Mutating a minibinder against a Pectobacterium substrate binding domain-containing protein

The starting design was a 70-residue minibinder of three helices and two strands, lying with its second strand along a strand of its target, a substrate binding domain-containing protein from Pectobacterium. All structures and binding outcomes here were computed, and none was measured.

Target sequence: MVLKDASVNLVEQRIDLAIHVGDKLDPTVISRQLSRCASVVCAAPDYLARNGTPQRPDDLRQHNCLYHTRFGRVWRFQAPSADGVDLVMDDVGVTGSFAANDSMVLLHAALAGEGIVHLPAFTTAPYLRTGALVRVLTDYALPELGVYALYCSRKYLPTSTRTLLDFLLNDLSSG

Starting binder: QSPEIQQEILEFLRKRFELKAKKEDDGMTLVLRANENVEEDEDDEEVEEEFSKMSFEDFLAALLLLLFNQ

The two are predicted to dock like this:
């Protein structure tokens, strides 16, 4: 039997609580799923009026796509197969005038009509509601990532940390 | 998720925690460590009362905002 060291060791790093977004978990820590992180592809109406609206993922190659450096330049889309049994992946390598490691920089550039962004739904939701941003490629699903709370032990957490963890976990239990 | 509610939650988090975002092989992690300079005499009832003024969805959104804006 081979024990694998995970990417994060909470005990050695004295980490009380962590929020992880991904699809792989460290098997040596306690993890509880809090939510899923969905994403959207969107742009300002002015950008789309000037440049057209992409109808298929491959159309993004002809657009100014502003990407998050930690998500990378490959935007992944899912569509049902012809008979609806499986999902097929339709991945696109995008390019654009810049990339950032800060979602708010990307968001504000999109709001200014500079390009198309691929951002978490929670980041874009207020602007989608007002119409300052408009979703595109809505016929294609985007892969979701899990959102997890990670911790070593509830018993040894400082008061603020334990209360925050209990707040996060209690909503999951009651819901 | 108004900018005002978001800012209040961020201020609450920064008051009580040291926050560090880390890129992982399979994702991203926001590390929260309780600040050593925060008053340790706060009891659970006082902290829970502050949480009761915030929605879970808004709080989770603020945590994710910190994670993706590093």
């Amino acid at each position: 039997m081979v024990l694998k060291d995970a990417s994060v060791n909470l005990v050695e790093q004295r980490i009380d609580l962590a929020i992880h977004v991904g699809d792989k978990l460290d098997p040596t820590v306690i993890s509880r799923q809090l939510s899923r992180c969905a994403s959207v592809v969107c742009a300002a109406p002015d950008y789309l009026a000037r440049n057209g609206t992409p109808q298929r993922p491959d159309d993004l190659r002809q657009h100014n796509c502003l990407y998050h450096t930690r998500f990378g330049r490959v935007w992944r889309f899912q569509a049902p197969s012809a008979d609806g049994v499986d999902l097929v992946m339709d991945d696109v390598g995008v390019t654009g005038s810049f990339a950032a490691n800060d979602s708010m920089v990307l968001l504000h550039a999109a709001l200014a009509g500079e390009g198309i962004v691929h951002l978490p739904a929670f980041t874009t939701a207020p602007y989608l509601r007002t119409g300052a941003l408009v979703r595109v490629l809505t016929d294609y699903a985007l892969p979701e990532l899990g959102v997890y709370a990670l911790y070593c032990s509830r018993k040894y957490l400082p008061t603020s940390t334990r209360t925050l963890l209990d707040f996060l976990l209690n909503d999951l239990s009651s819901g | 998720q108004s900018p005002e509610i978001q800012q209040e939650i961020l201020e609450f988090l920064r008051k009580r925690f040291e926050l560090k975002a880390k890129k992982e092989d399979d994702g991203m992690t926001l590390v929260l460590r309780a600040n050593e300079n925060v008053e340790e005499d706060e009891d659970d009832e006082e902290v829970e009362e502050e949480f009761s003024k915030m929605s879970f969805e808004d709080f989770l959104a603020a945590l994710l905002l910190l994670l993706f804006n590093q």

Binder Met28, Leu30 and Leu32 paired backbones with target Val21, Ile19 and Leu17. Binder Phe17, Val47, Phe51, Phe56 and Phe59 covered the target helix bearing Leu164 and Phe167. At the binder's C-terminal end, Phe68 sat among target Cys37, Phe71, Pro120 and Phe122, while its neighbour Asn69 hydrogen-bonded to the target backbone at Ser103 and Met104.

The first mutant, L64M with N69M, left computed binding about level and was not kept. Binder Met64 traded target Val147 for Val21, and Met69 gave up the asparagine's hydrogen bonds. New bonds from binder Asp26 may have compensated.

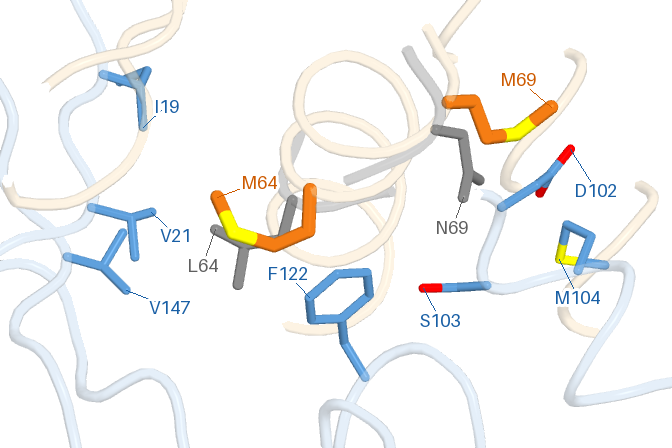
L64M and N69M near target Val21, Met104 and Phe122, with old side chains gray, new ones orange and target residues blue. Only one of the repeated predictions is pictured each time, with dashes for its possible hydrogen bonds; only those that persist from model to model count as bonds in the text.

With L32A and L67M, computed binding went down. Binder Ala32 kept its strand pairing but no longer packed against target Leu17 and Ala18, a loss that probably outweighed Met67 reaching target Ile19.

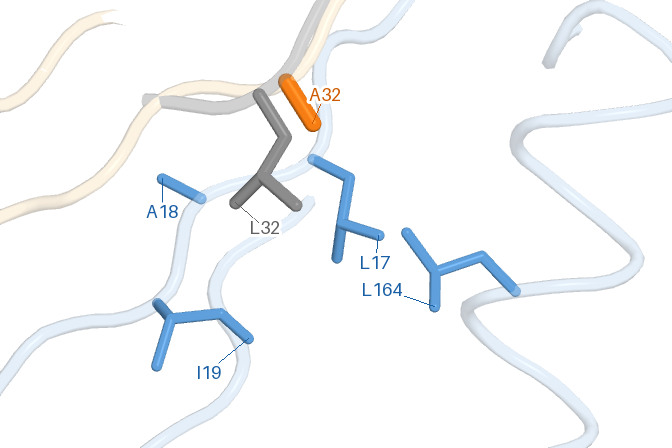
L32A beside target Leu17 and Ala18.

M28E, A34F, F68T and N69L together were predicted to be very harmful. The mutant could not be placed reliably, so there were no new contacts to read. Removing the well-surrounded ring of binder Phe68 was one plausible cause.

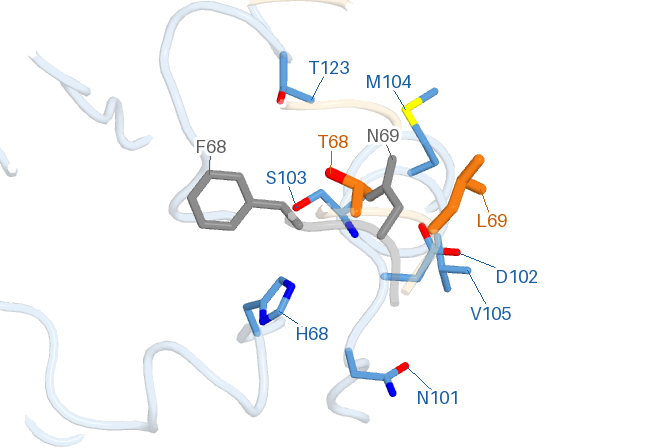
F68T and N69L laid onto the earlier pose, near target His68, Ser103 and Met104.

Computed binding also fell steeply with L13K, F59V, L63V and F68Y, and again no dependable pose emerged. The valines shortened side chains that had reached target Ile19, Leu164 and Phe167, and the other mutations brought polar groups to largely nonpolar surroundings. Any of these could have contributed.

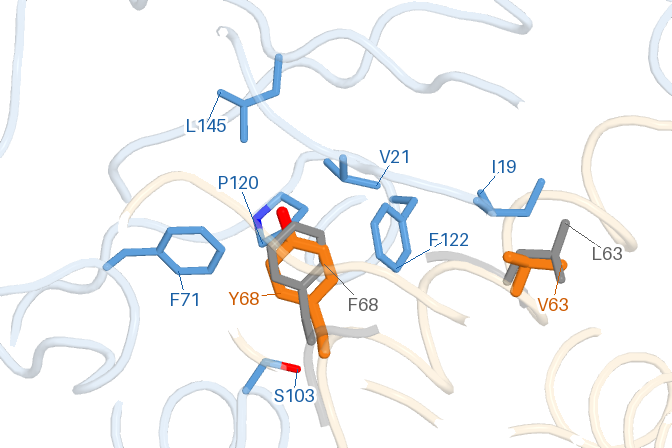
F68Y and L63V with target Ile19, Phe71 and Phe122.

L32I with L65F raised computed binding and became the running best. Binder Ile32 stayed paired with target Leu17 and exchanged Ala18 for Leu164, so one branched side chain bridged the target's strand and helix. Binder Phe65 only grazed target Met104, which made the isoleucine the likelier contributor, though neither was tested alone.

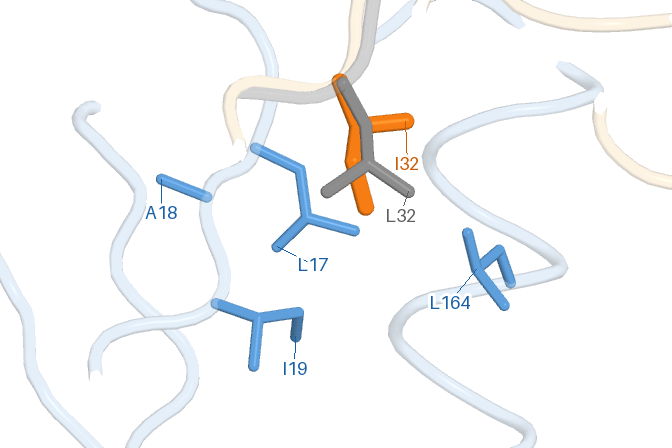
L32I between target Leu17 and Leu164.

Adding S2F and F51L was predicted to be harmless but no help, and the running best stood. Binder Phe2 found target Phe122, while Leu51 kept the old ring's partners and added target Leu172. The extra contacts brought no evident return.

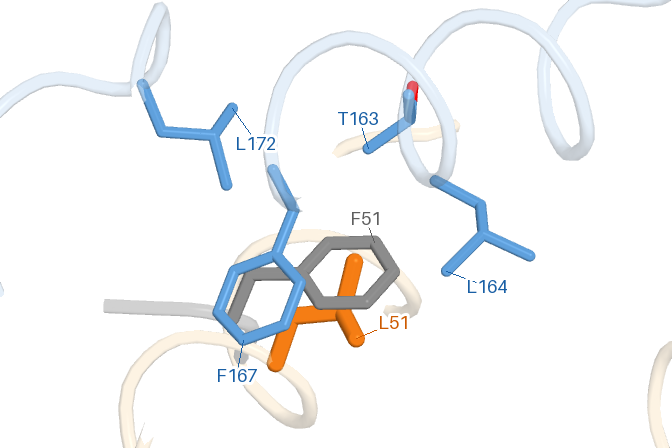
F51L against target Thr163, Leu164, Phe167 and Leu172.

Computed binding went up with D25G, V47F, F51L and L60Y, and all four were carried forward. Where the valine had reached only target Thr163, binder Phe47 spread across Ser160, Thr163 and Leu164. Binder Tyr60 turned a glancing approach to target Leu34 and Ser35 into packing, with a hydrogen bond to the serine. The larger rings plausibly filled spare room; binder Gly25 made no lasting contact.

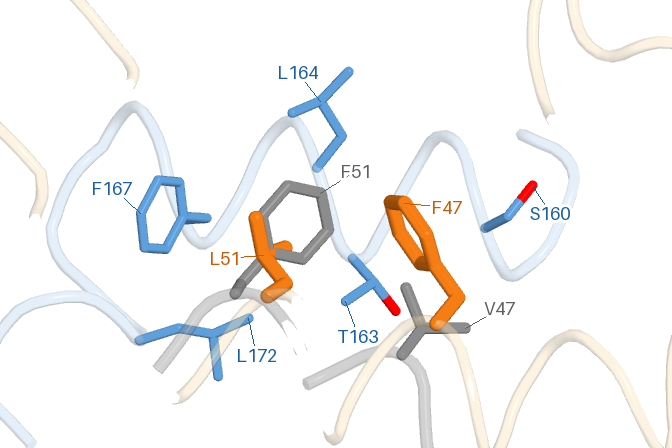
F51L and V47F along target Ser160, Thr163, Leu164 and Phe167.

The combination of F17T, E24V, R33Y and F56R lowered computed binding. Binder Thr17 only brushed the helix that the phenylalanine had covered, and Tyr33 lost the arginine's bond to the target Arg14 backbone. New hydrogen bonds from binder Arg56 to target Phe167 and Asn170 apparently did not make up the difference.

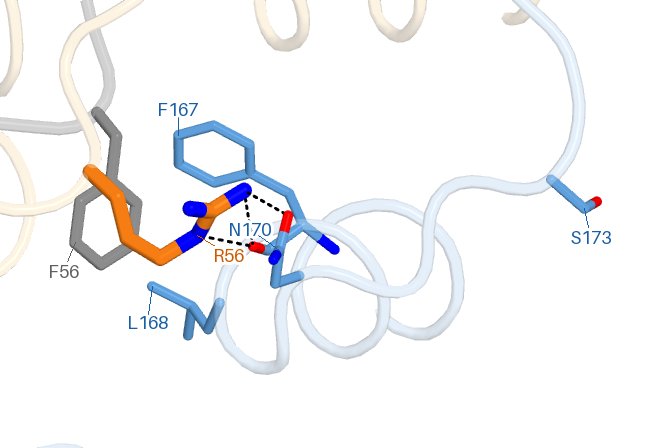
F56R near target Phe167, Leu168 and Asn170.

F56V, Y60K, L67M and F68D were predicted to be harmful as a set. Binder Asp68 bonded to target Ser103 and Thr123 but abandoned Cys37, Phe71 and Pro120, and a carboxylate probably suited that nonpolar patch poorly. Binder Lys60 also lost the tyrosine's packing, whereas Val56 retained both of its predecessor's partners.

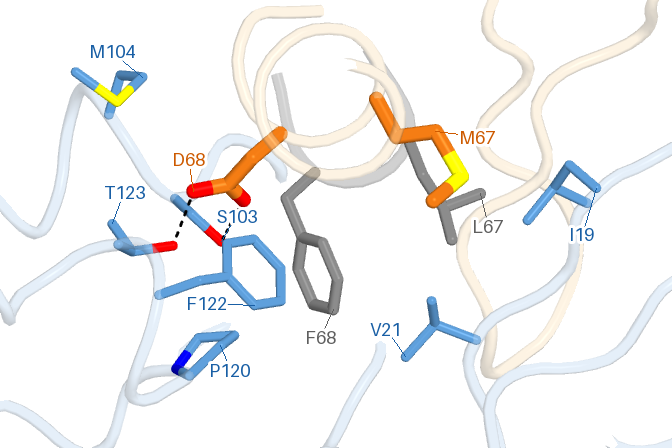
F68D and L67M with target Val21, Ser103, Phe122 and Thr123.

A large drop in computed binding followed F17V, D26Y, L30F and Y60F. Binder Val17 kept target Leu164 but let go of Ser160 and Thr161. Binder Phe60, lacking a hydroxyl, lost the bond to target Ser35, and the new ring at binder position 30 added nothing to the backbone pairing. The damage could not be assigned to one mutation.

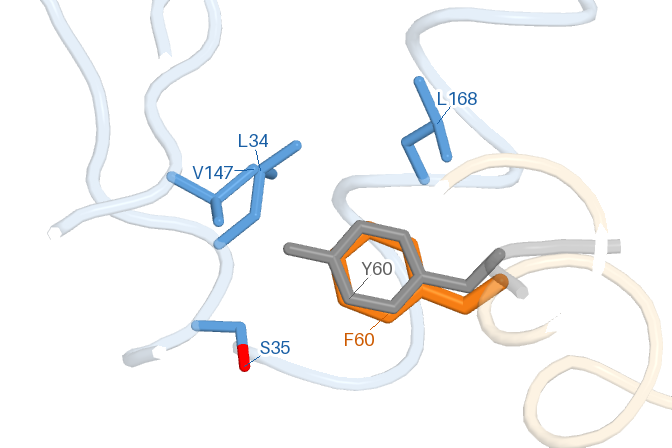
Y60F beside target Leu34, Ser35 and Val147.

I32Y, D44F, F56K and N69S sent computed binding far down. Binder Tyr32 had the same partners as the isoleucine, so any cost of its bulk was not apparent from the contacts. The clearer losses were the bonds from binder position 69 to target Ser103 and Met104, and the packing of binder position 56 against target Phe167.

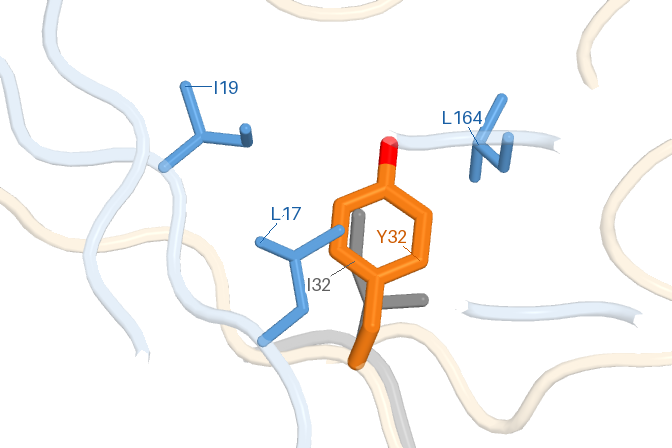
I32Y among target Leu17, Ile19 and Leu164.

For A21Y, I32A, R33M and L67D, the prediction was severe harm. With no trustworthy pose, the reason had to be inferred: binder Ala32 would remove the bridge between target strand and helix, and Asp67 would put a charge near target Ile19 and Val21.

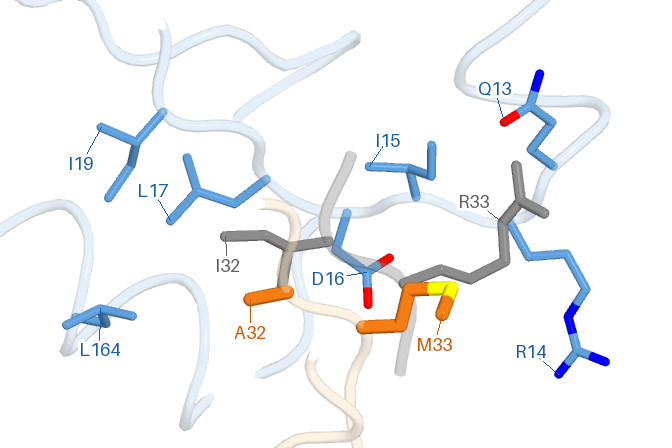
R33M and I32A near target Arg14, Leu17 and Leu164.

Computed binding fell sharply with F17L, K23R, G27E and L30A. Binder Glu27 gained hydrogen bonds to target His20, Asp23 and Lys24, but binder Arg23 faced the like charge of target Arg70, and binder Leu17 only skimmed the helix. The whole binder shifted, and its Phe68 lost target Cys37 and Phe71.

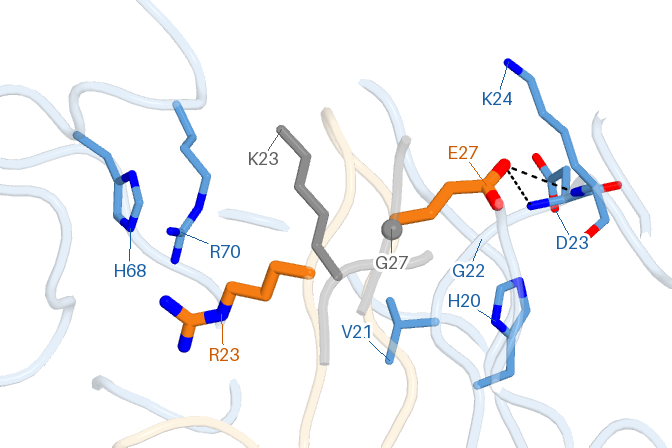
G27E and K23R near target His20, Asp23, Lys24 and Arg70.

The D26K and V31F mutant brought computed binding down. The contacts did not explain this, since binder position 26 remained marginal and Phe31 kept target Ile15 while adding Ala18.

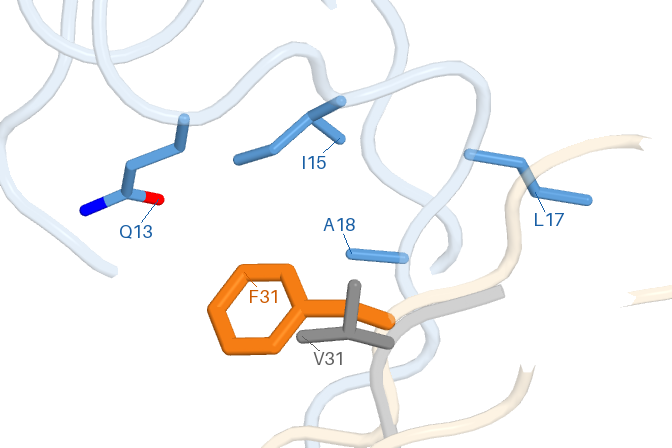
V31F beside target Ile15 and Ala18.

Pairing L67F with N69D was predicted to be strongly harmful. Binder Phe67 settled against target Ile19 and Val21, but Asp69 placed a negative charge beside target Asp102 and lost the bond to Met104. Binder Phe68 also lost its backbone pairing with target Ser103. Repulsion seemed a reasonable suspect, since neutral Met69 had earlier shed hydrogen bonds without a net penalty.

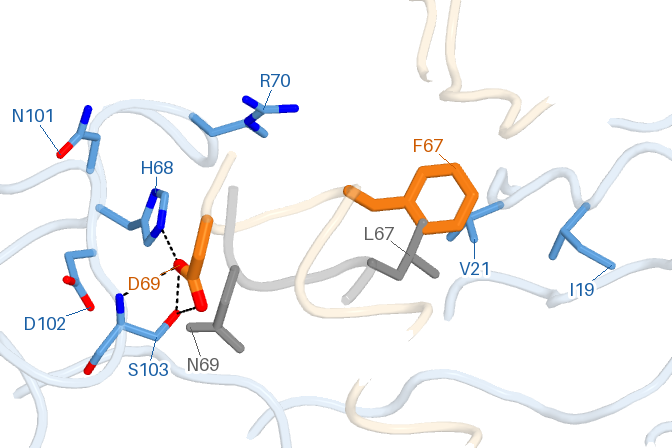
N69D and L67F with target Ile19, Val21, Asp102 and Ser103.

With F47M, Y60K, L64S and N69M, computed binding declined. Binder Met47 reached the same helix residues as the ring had, and Ser64 still met target Phe122. Binder Lys60 lost its hold on target Leu34 and Ser35, and binder Met69 lacked the asparagine's hydrogen bonds; either may have mattered.

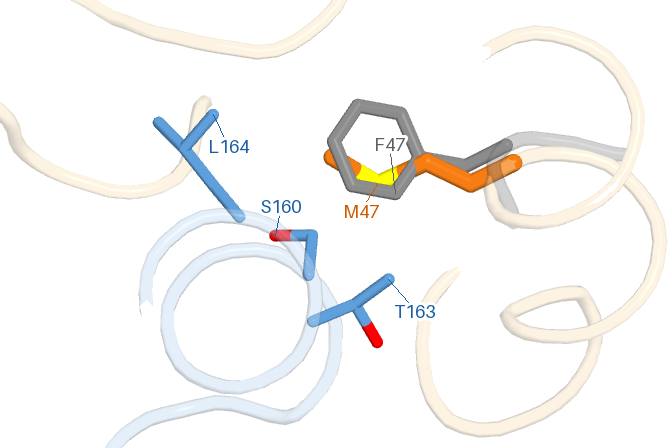
F47M by target Ser160, Thr163 and Leu164, with the old binder laid onto the new pose.

F56V with A61I was predicted to be helpful, and both joined the running best. Binder Val56 still covered target Phe167 and Leu168, while Ile61 reached target Phe122 from a position that had made no steady contact. Binder Tyr60 moved its hydrogen bond from target Ser35 to the Leu168 backbone. The added nonpolar packing may account for the gain, though the mutations were not separated.

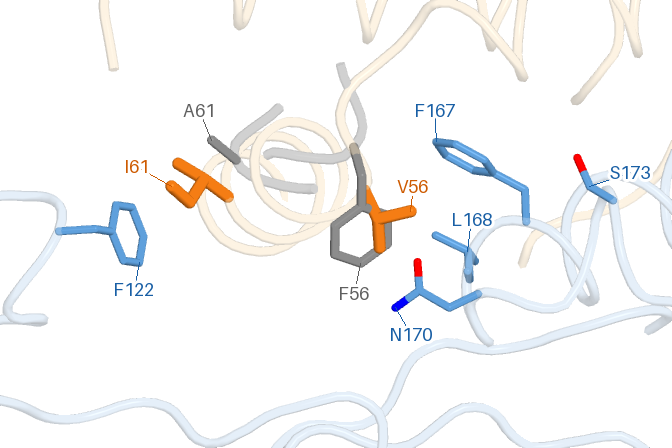
F56V and A61I with target Phe122, Phe167 and Leu168.

F17Y, M28W, L30V and N69Y cut computed binding severely. Binder Tyr17 gained hydrogen bonds to target Ser160 and Thr161, but Tyr69 lost those to target Ser103 and Met104. The strand pairing survived, although binder Trp28 no longer reached target Phe71 and binder Ile32 lost target Ile19, suggesting a poorer side-chain fit.

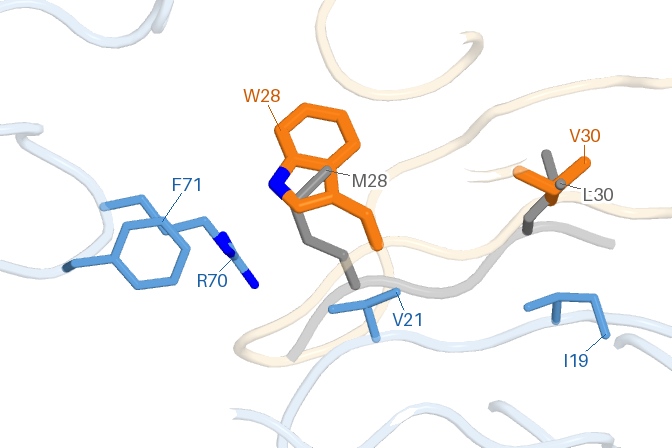
M28W and L30V near target Ile19, Val21, Arg70 and Phe71.

The best design overall carried D25G, L32I, V47F, F51L, F56V, L60Y, A61I and L65F. Its computed binding was far above the starting design's, and its interface was confidently predicted.

Final binder: QSPEIQQEILEFLRKRFELKAKKEGDGMTLVIRANENVEEDEDDEEFEEELSKMSVEDFYIALLFLLFNQ

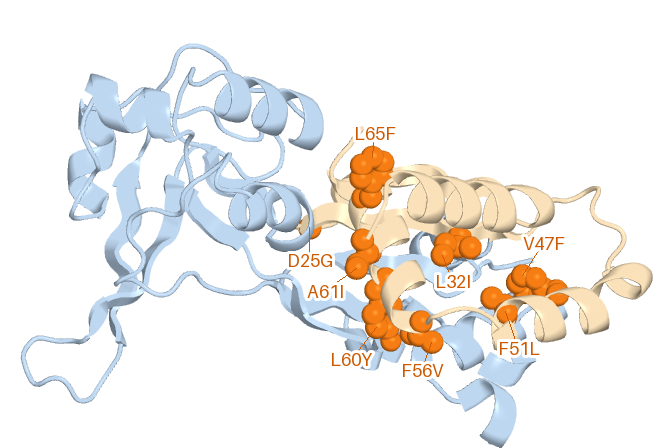
The final complex, with the target pale blue, the binder pale orange and side chains that differ from the start as orange spheres.

The predictions favored a binder that paired its positions 28, 30 and 32 with the target strand and packed nonpolar side chains around that join. Isoleucine suited position 32, and every mutant replacing binder Phe17, Met28, Leu30, Leu67 or Phe68 lost computed binding, though always with other mutations present. Against the target helix, the favored binder had phenylalanines at 17 and 47, while leucine at 51 and valine at 56 sufficed. It offered Tyr60 to target Leu34 and Ser35, Ile61 and Phe68 to the patch around target Phe122, and a neutral Asn69 to the backbone of target Ser103 and Met104. The predictions argued against trimming binder positions 17 or 32, putting charges at 60, 67 or 68, and setting like charges beside target Asp102 or Arg70. New hydrogen bonds generally did not restore computed binding where packing had been lost.